Antibody substitutions against a bacterial molybdopterin synthase sulfur carrier subunit

The antibody covers a largely hydrophobic face of this sulfur carrier subunit, formed by strands and flanked by a charged helix and a methionine-bearing tail.

Target sequence: MDVLYFAWVRERIGLPKERIETTAATVAELVEELKAREERYEAAFADLSALRVAVDQELTDFDAPLAGVREVAFFPPMTGG

Starting antibody Fv: VH: QVQLQESGPGLVKPSETLSLTCTVSGFTPSAPWDHWVRQAPGKGLEWLGVIDYDGTAVYNTPFTSRLTISVDTSKNQFSLKLSSVTAADTAVYYCARGTYTDILHWGQGTLVTVSS VL: EIVLTQSPDFQSVTPKEKVTITCRASQSISGDLHWYQQKPDQSPKLLIKHADDLESGIPSRFSGSGSGTDFTLTINSLEAEDAATYYCQQSDEWPLTFGQGTKLEIK

The predicted pose of the binder on its target:
Amino acid sequence: MDVLYFAWVRERIGLPKERIETTAATVAELVEELKAREERYEAAFADLSALRVAVDQELTDFDAPLAGVREVAFFPPMTGG
Amino acid sequence: QVQLQESGPGLVKPSETLSLTCTVSGFTPSAPWDHWVRQAPGKGLEWLGVIDYDGTAVYNTPFTSRLTISVDTSKNQFSLKLSSVTAADTAVYYCARGTYTDILHWGQGTLVTVSS
Amino acid sequence: EIVLTQSPDFQSVTPKEKVTITCRASQSISGDLHWYQQKPDQSPKLLIKHADDLESGIPSRFSGSGSGTDFTLTINSLEAEDAATYYCQQSDEWPLTFGQGTKLEIK
């Protein structure tokens, strides 16, 4: 699936997007998988209350399922995070 | 395809409240951030403010005391109220829908004239 | 507040010429700069998003470049239909701001 990063999330990760192969069942599991990669991912995802997620362009929460998902986007709230 | 349409009175008396509604049709694939922008005749574009899906709003500094933006997600609508209008508030008013990707989709605009 | 200053304010141009419009930001906005075309009695039309990304359906004669504070919109070979006012807009921080506009006319 494609994982997209916006605003300060993109700046901390250092990439606008990346293609990820994952067996994670939920967004939260994907986040834990990403955080295990490197410190920049740990820093970006340290406080999930400061983040929003969209799955296939639909705003959702971190327990959303990933089966059949093509795209996950992480971004801050409109007024920061 | 997202489509936006402004509606409301085209004529407002000085000192009264300018009130507009934007009705959005089509699917919005993400958390919408809904904007109002205006353009006085022969002038440039002026951003008024934005409201997100949950009702949090940010206003341009000159308008913080006079402007209220509201959203009704059940009707896929958002609205503008600008109080204490003067002739300087005469403009074409545009609604626009954006999201976290920073791309705006604009309505066609509606002229509001402030005159006695 | 981020001020966007466009140059020139106005330009009269012969068809087929290359046109360059600049937008300078008062502070770095990275690549969060967008270009719009507006014709009389119409809403703004997105041309270029994020400095250099051509919007779908926009002719390839339009291109954008820049990052940080200095941005350029280029029309490689002007067509008569390109007579319009062009605006840059930043989305790096609130409030969103627009440049003052550049009006292009055909000679």

All structures and binding changes here are computed rather than measured, and reflect how favorable each variant's predicted interface looks. H: and L: mark the antibody's heavy and light chains, each numbered sequentially, and residues without a prefix belong to the target. Each mutant is compared with the parent, the best design so far.

1. Is binding enhanced by changing H:Val50 to Lys and H:Tyr53 to Glu? Result: No, predicted binding is greatly diminished. In the parent these residues rest against Met78 and Leu59, respectively, whereas the mutant cannot be placed reliably. Charges probably suit those hydrophobic partners poorly, though either substitution could be responsible.

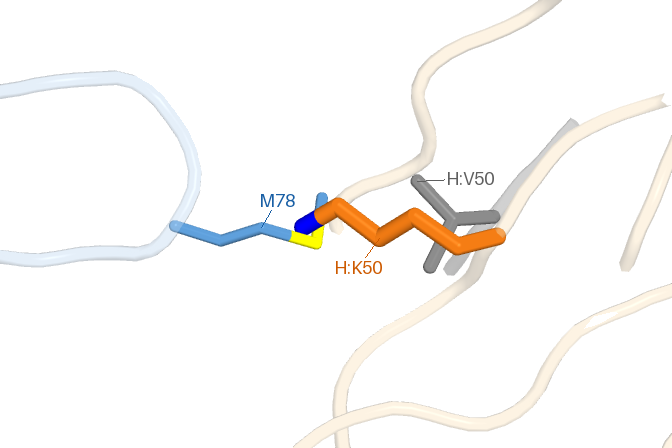
H:Val50 to Lys near Met78, overlaid on the parent's pose, with the old side chain gray, the new one orange and target residues blue. In every panel, a dashed line is a polar contact in that particular model; the description keeps to bonds found in a majority of the models.

2. How does the mutant with H:Ser30 to Asn and L:Trp94 to Phe fare? Result: It is predicted to fare far worse. H:Ser30 only grazes Gln57 and Leu59, while L:Trp94 lies against Met78 and hydrogen-bonds to its backbone. A Phe side chain cannot make that bond, but without a dependable pose the cause stays uncertain.

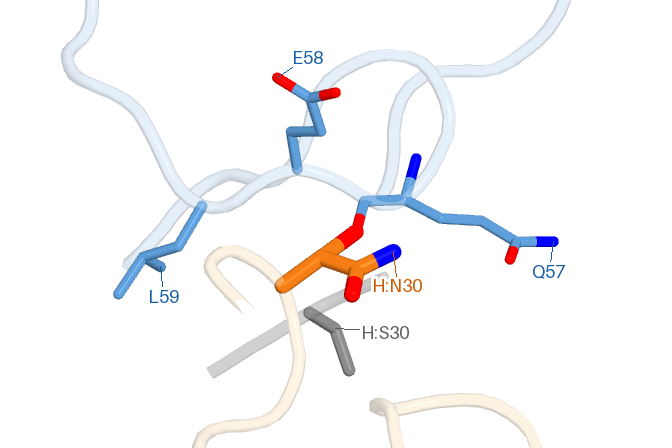
H:Ser30 to Asn beside Gln57, Glu58 and Leu59.

3. Does the mutant with H:Ala31 to Val and H:Tyr100 to Phe bind more or less tightly than the parent? Result: Less tightly; predicted binding drops. H:Ala31 contacts Leu59, and H:Tyr100 covers Phe6, Ala54, Ala73 and Phe75. The mutant's placement is uncertain, so either the added bulk or the missing hydroxyl might matter.

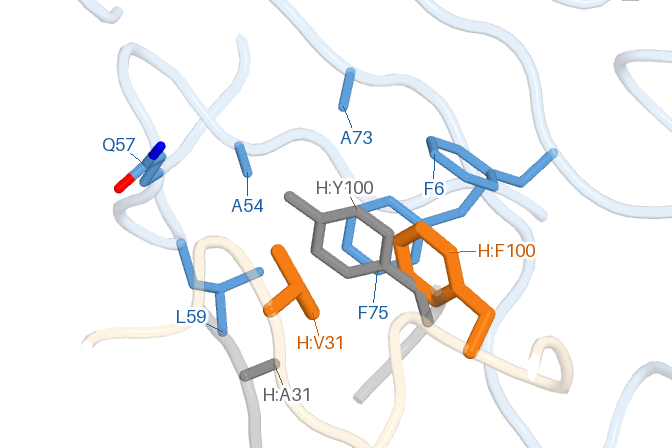
H:Tyr100 to Phe and H:Ala31 to Val, with Phe6, Leu59 and Phe75.

4. Do H:Trp33 to Pro and H:Val58 to His enhance binding? Result: No, computed binding is sharply diminished. H:Trp33 leans on Met78, and H:Val58 brushes Met78 and Thr79. No convincing pose emerges for the mutant, perhaps because proline removes a broad aromatic surface and constrains the backbone.

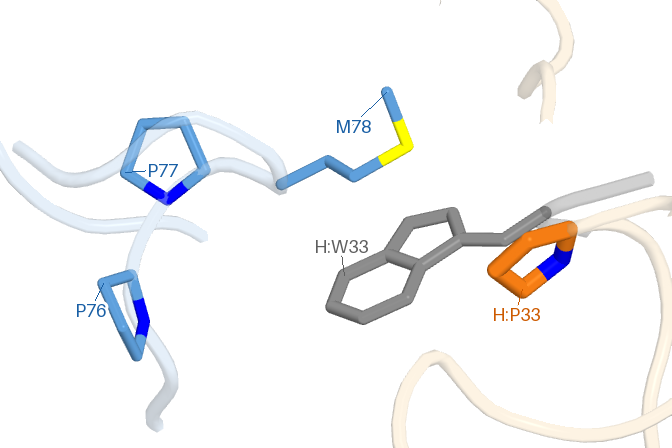
H:Trp33 to Pro near Pro76, Pro77 and Met78, overlaid on the parent's pose.

5. How does H:Pro29 to Thr with H:Tyr100 to Leu compare with the parent? Result: It fares far worse in the prediction. H:Pro29 hardly reaches Gln57, whereas H:Tyr100 sits on the hydrophobic strands. Leucine may cover them less well, or losing proline may loosen its loop; the modelled complex is too uncertain to tell.

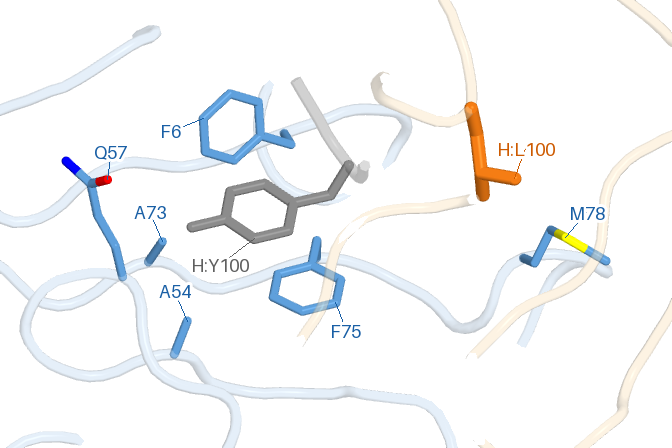
H:Tyr100 to Leu near Phe6, Ala54, Ala73 and Phe75, overlaid on the parent's pose.

6. Would the H:Thr99 to Phe mutant be a stronger or a weaker binder? Result: Far stronger; predicted binding improves greatly. Threonine has no consistent contact, but the ring reaches Phe6, Ala54, Gln57, Ala73 and Phe75, taking over both alanines from H:Tyr100. Their small side chains probably leave room for it to bury hydrophobic surface. H:Ser30 also gains hydrogen bonds to Glu58. This mutant becomes the parent.

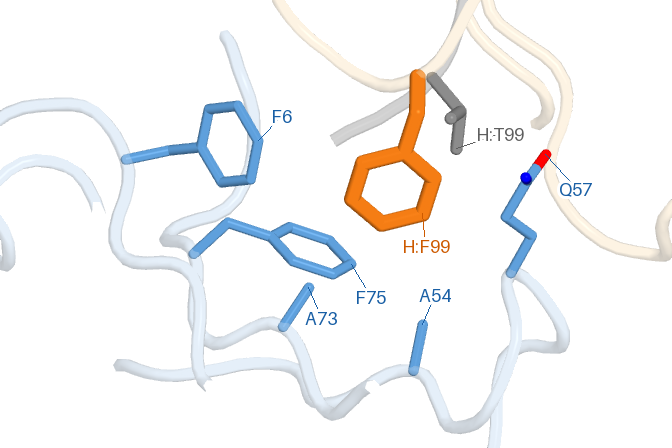
H:Thr99 to Phe among Phe6, Ala54, Gln57, Ala73 and Phe75, with the earlier binder overlaid on the mutant's pose.

7. Is binding enhanced by L:Ser30 to Ile and L:Ser91 to Gly? Result: Yes, predicted binding is enhanced. L:Ser30 has no lasting partner, while isoleucine settles against Glu11, Gly14 and Leu15. A backbone hydrogen bond to Arg10 disappears at L:91, and one appears at L:Ile29. The added packing plausibly helps, although neither substitution is tested alone. Both are carried forward.

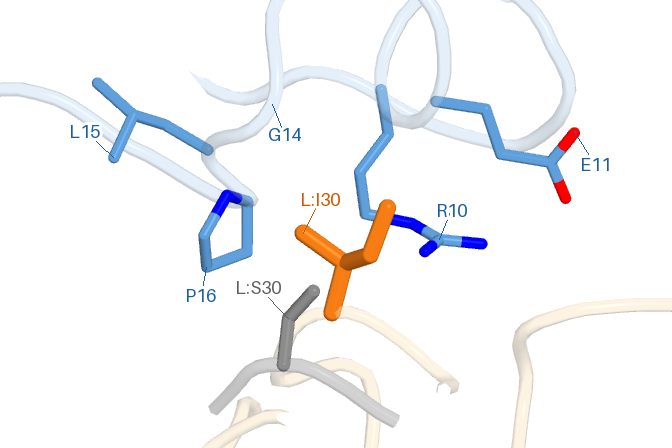
L:Ser30 to Ile near Arg10, Glu11, Gly14 and Leu15.

8. How does the mutant with H:Asp52 to Tyr and L:Asp92 to Arg fare? Result: It is expected to fare far worse. H:Asp52 touches Met78, and L:Asp92 forms a salt bridge with Arg10. The mutant has no trustworthy pose, but arginine could repel Arg10 and tyrosine could crowd Met78.

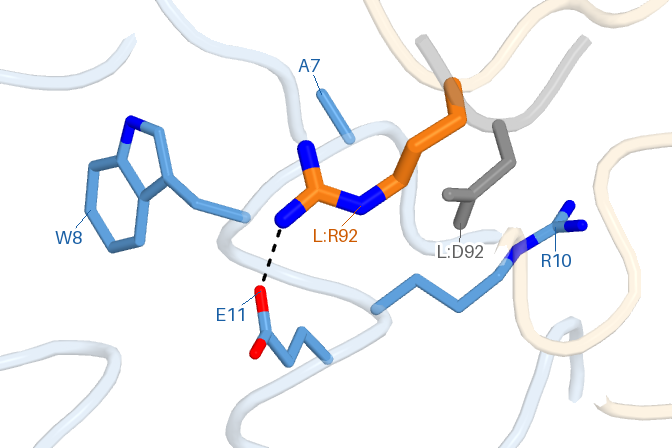
L:Asp92 to Arg near Ala7, Trp8, Arg10 and Glu11.

9. Does H:Asp102 to Ile strengthen or weaken the hold on the target? Result: Neither, it is predicted to be about the same. Isoleucine reaches Phe6 where aspartate has no stable contact, but L:His50 loses its own contact with Phe6. The gains and losses may cancel, and the parent stays.

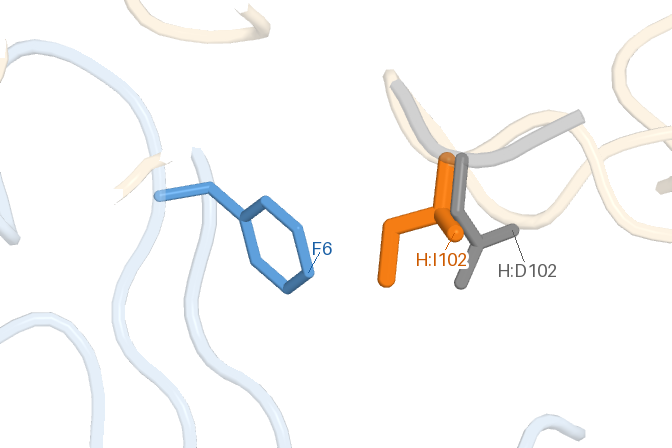
H:Asp102 to Ile beside Phe6.

10. Does H:Phe99 to Lys enhance binding? Result: No, modelled binding is greatly diminished. Lysine still touches Gln57 and adds a salt bridge with Glu71, but gives up Phe6, Ala54 and Ala73. The charge pair apparently cannot replace the ring's hydrophobic packing.

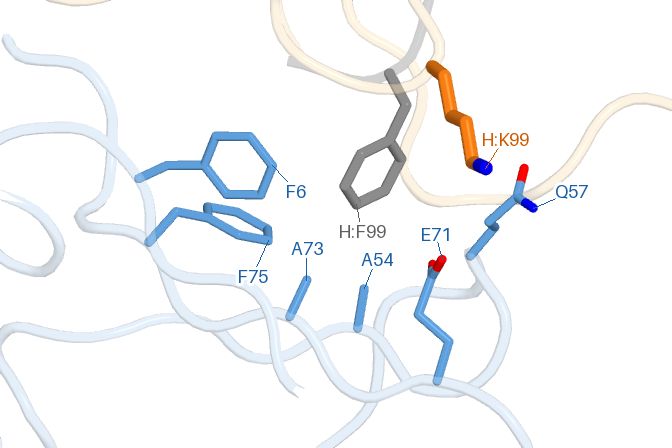
H:Phe99 to Lys with Phe6, Ala54, Gln57, Glu71 and Ala73.

11. How does L:Asp92 to Glu fare against the parent? Result: It fares about equally in the prediction. Both acids form the salt bridge and backbone hydrogen bond with Arg10, and both sit near the like-charged Glu11. Charge seems to matter more than length here. L:Asp92 is retained.

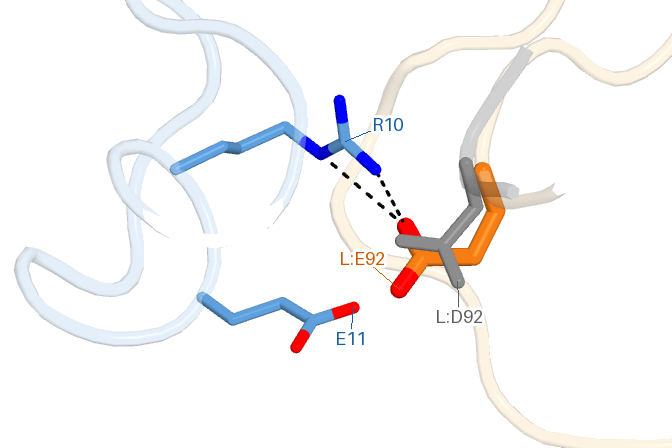
L:Asp92 to Glu beside Arg10 and Glu11.

12. Would a mutant with H:Trp33 to Phe and L:His50 to Gln be a stronger or a weaker binder than the parent? Result: Weaker; computed binding drops. The smaller ring at H:33 meets Met78 instead of Phe75, and L:50 exchanges contact with Leu4 and Phe6 for a backbone hydrogen bond to Lys17. Both withdraw from hydrophobic strand residues, which may explain the loss.

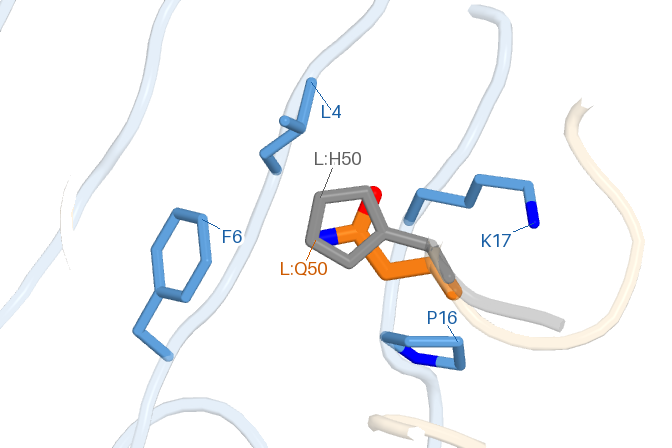
L:His50 to Gln near Leu4, Phe6, Pro16 and Lys17.

13. Is binding enhanced by H:Pro29 to Lys and L:Trp94 to Phe? Result: Yes, it is predicted to be enhanced. Lysine lies against Glu58, which proline only skims, and L:94 stays on Met78. H:Ser30 trades its hydrogen bonds with Glu58 and Leu59 for one with Gln57, and H:Ala31 bonds to Gln57 backbone to backbone. This rearrangement may help, but the credit belongs to the pair of substitutions, and both enter the parent.

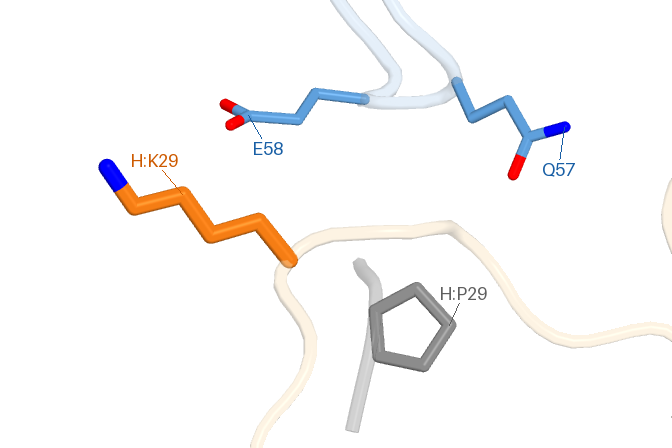
H:Pro29 to Lys beside Gln57 and Glu58.

14. How does L:His50 to Met with L:Asp92 to Trp fare? Result: It is predicted to fare worse. Methionine keeps Phe6 and Lys17 but loses Leu4, while tryptophan rests on Arg10 and Glu11 without the salt bridge. Losing the acid probably contributes, though the two effects cannot be separated.

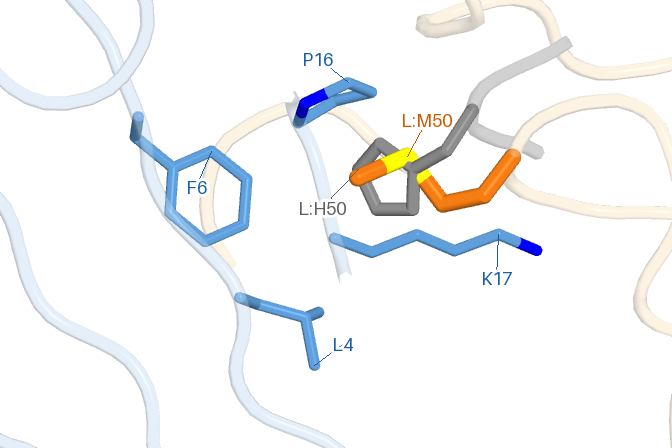
L:His50 to Met near Leu4, Phe6, Pro16 and Lys17.

15. With H:Phe99 to Leu and L:Ile30 to Asp, does the antibody bind more or less tightly? Result: Far less tightly; predicted binding drops steeply. Leucine touches Gln57 and Phe75 but misses Phe6, Ala54 and Ala73. Aspartate loses isoleucine's hold on Glu11, Gly14 and Leu15, and the antibody shifts on the target. Weakening both hydrophobic contacts at once is a likely cause.

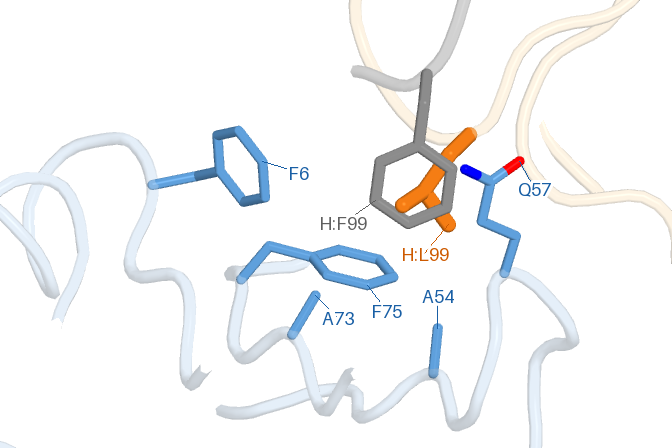
H:Phe99 to Leu with Phe6, Ala54, Gln57, Ala73 and Phe75.

16. Do H:Lys29 to Gly and L:Phe94 to Trp enhance binding? Result: No, expected binding is diminished. Glycine scarcely reaches lysine's partner Glu58, while either ring at L:94 contacts Met78. H:Ser30 and H:Ala31 lose their hydrogen bonds to Gln57, and H:Ser30 returns to Glu58 and Leu59, suggesting that the Gln57 arrangement is preferable.

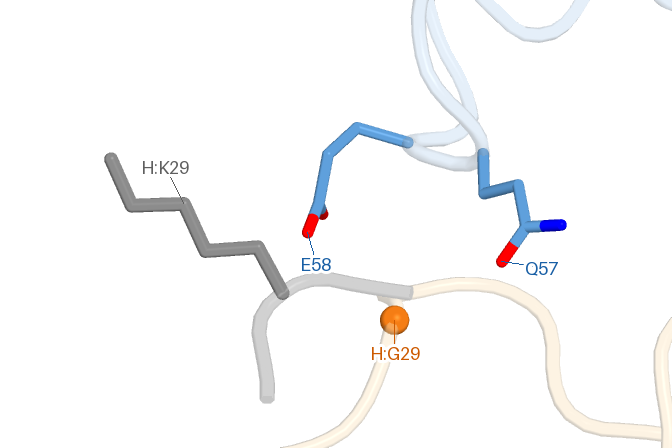
H:Lys29 to Gly beside Gln57 and Glu58.

17. How does L:Asp92 to Tyr compare with the parent? Result: It fares worse in the prediction. Tyrosine keeps the backbone hydrogen bond to Arg10 and gains a hydrogen bond to Glu11, but the salt bridge goes, as do L:Ile30's contacts with Glu11 and Gly14. The new bond apparently does not repay those losses.

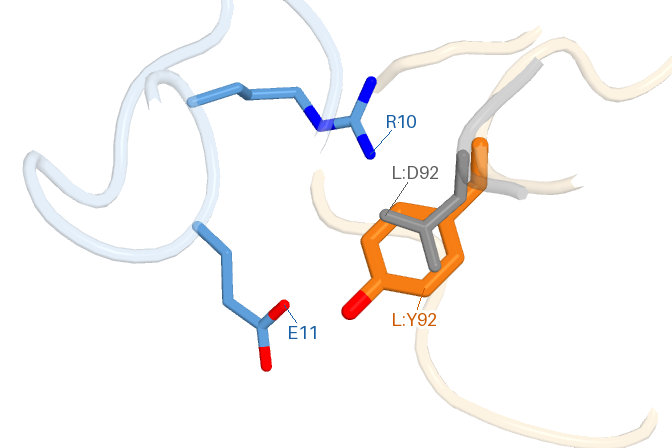
L:Asp92 to Tyr beside Arg10 and Glu11.

The best design overall is mutant 13, which is predicted to bind far better than the start and has a confidently modelled interface. It carries H:Pro29 to Lys, H:Thr99 to Phe, L:Ser30 to Ile, L:Ser91 to Gly and L:Trp94 to Phe.

Final sequence: VH: QVQLQESGPGLVKPSETLSLTCTVSGFTKSAPWDHWVRQAPGKGLEWLGVIDYDGTAVYNTPFTSRLTISVDTSKNQFSLKLSSVTAADTAVYYCARGFYTDILHWGQGTLVTVSS VL: EIVLTQSPDFQSVTPKEKVTITCRASQSIIGDLHWYQQKPDQSPKLLIKHADDLESGIPSRFSGSGSGTDFTLTINSLEAEDAATYYCQQGDEFPLTFGQGTKLEIK

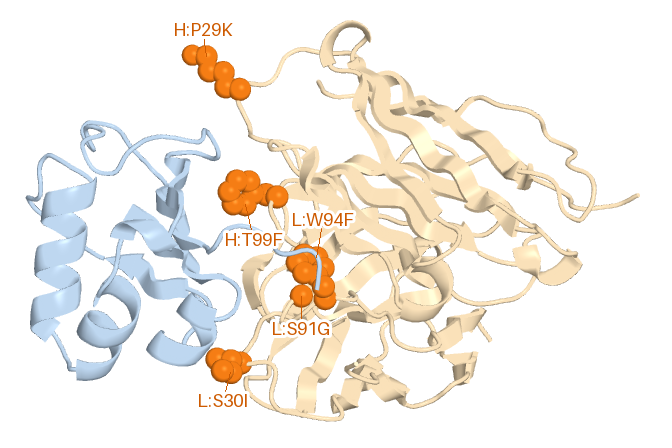
The final complex, with the target pale blue, the binder pale orange and side chains that differ from the start as orange spheres.

What does this target want from a binder? Above all, the predictions favor aromatic cover for its hydrophobic strands: H:Phe99 over Phe6, Ala54 and Ala73, with H:Tyr100 alongside on Phe6 and Phe75. They also favor an acid at L:92, either Asp or Glu, joining L:Asp32 in pairing with Arg10.

Paired substitutions give less certain support to a hydrophobic residue at L:30 near Leu15, histidine at L:50 over Leu4 and Phe6, and H:Lys29 in a loop that hydrogen-bonds to Gln57. Met78 is held mainly by nonpolar side chains, including H:Trp33, H:Val50, H:Val58 and L:Phe94. Phe at L:94 appears in both a gain and a large loss, so its advantage over Trp is unproven.

The predictions disfavor replacing the ring at H:99, putting charges in place of hydrophobic contacts, and removing the acid at L:92. An extra contact is not enough to improve predicted binding when it comes at the cost of equally useful ones.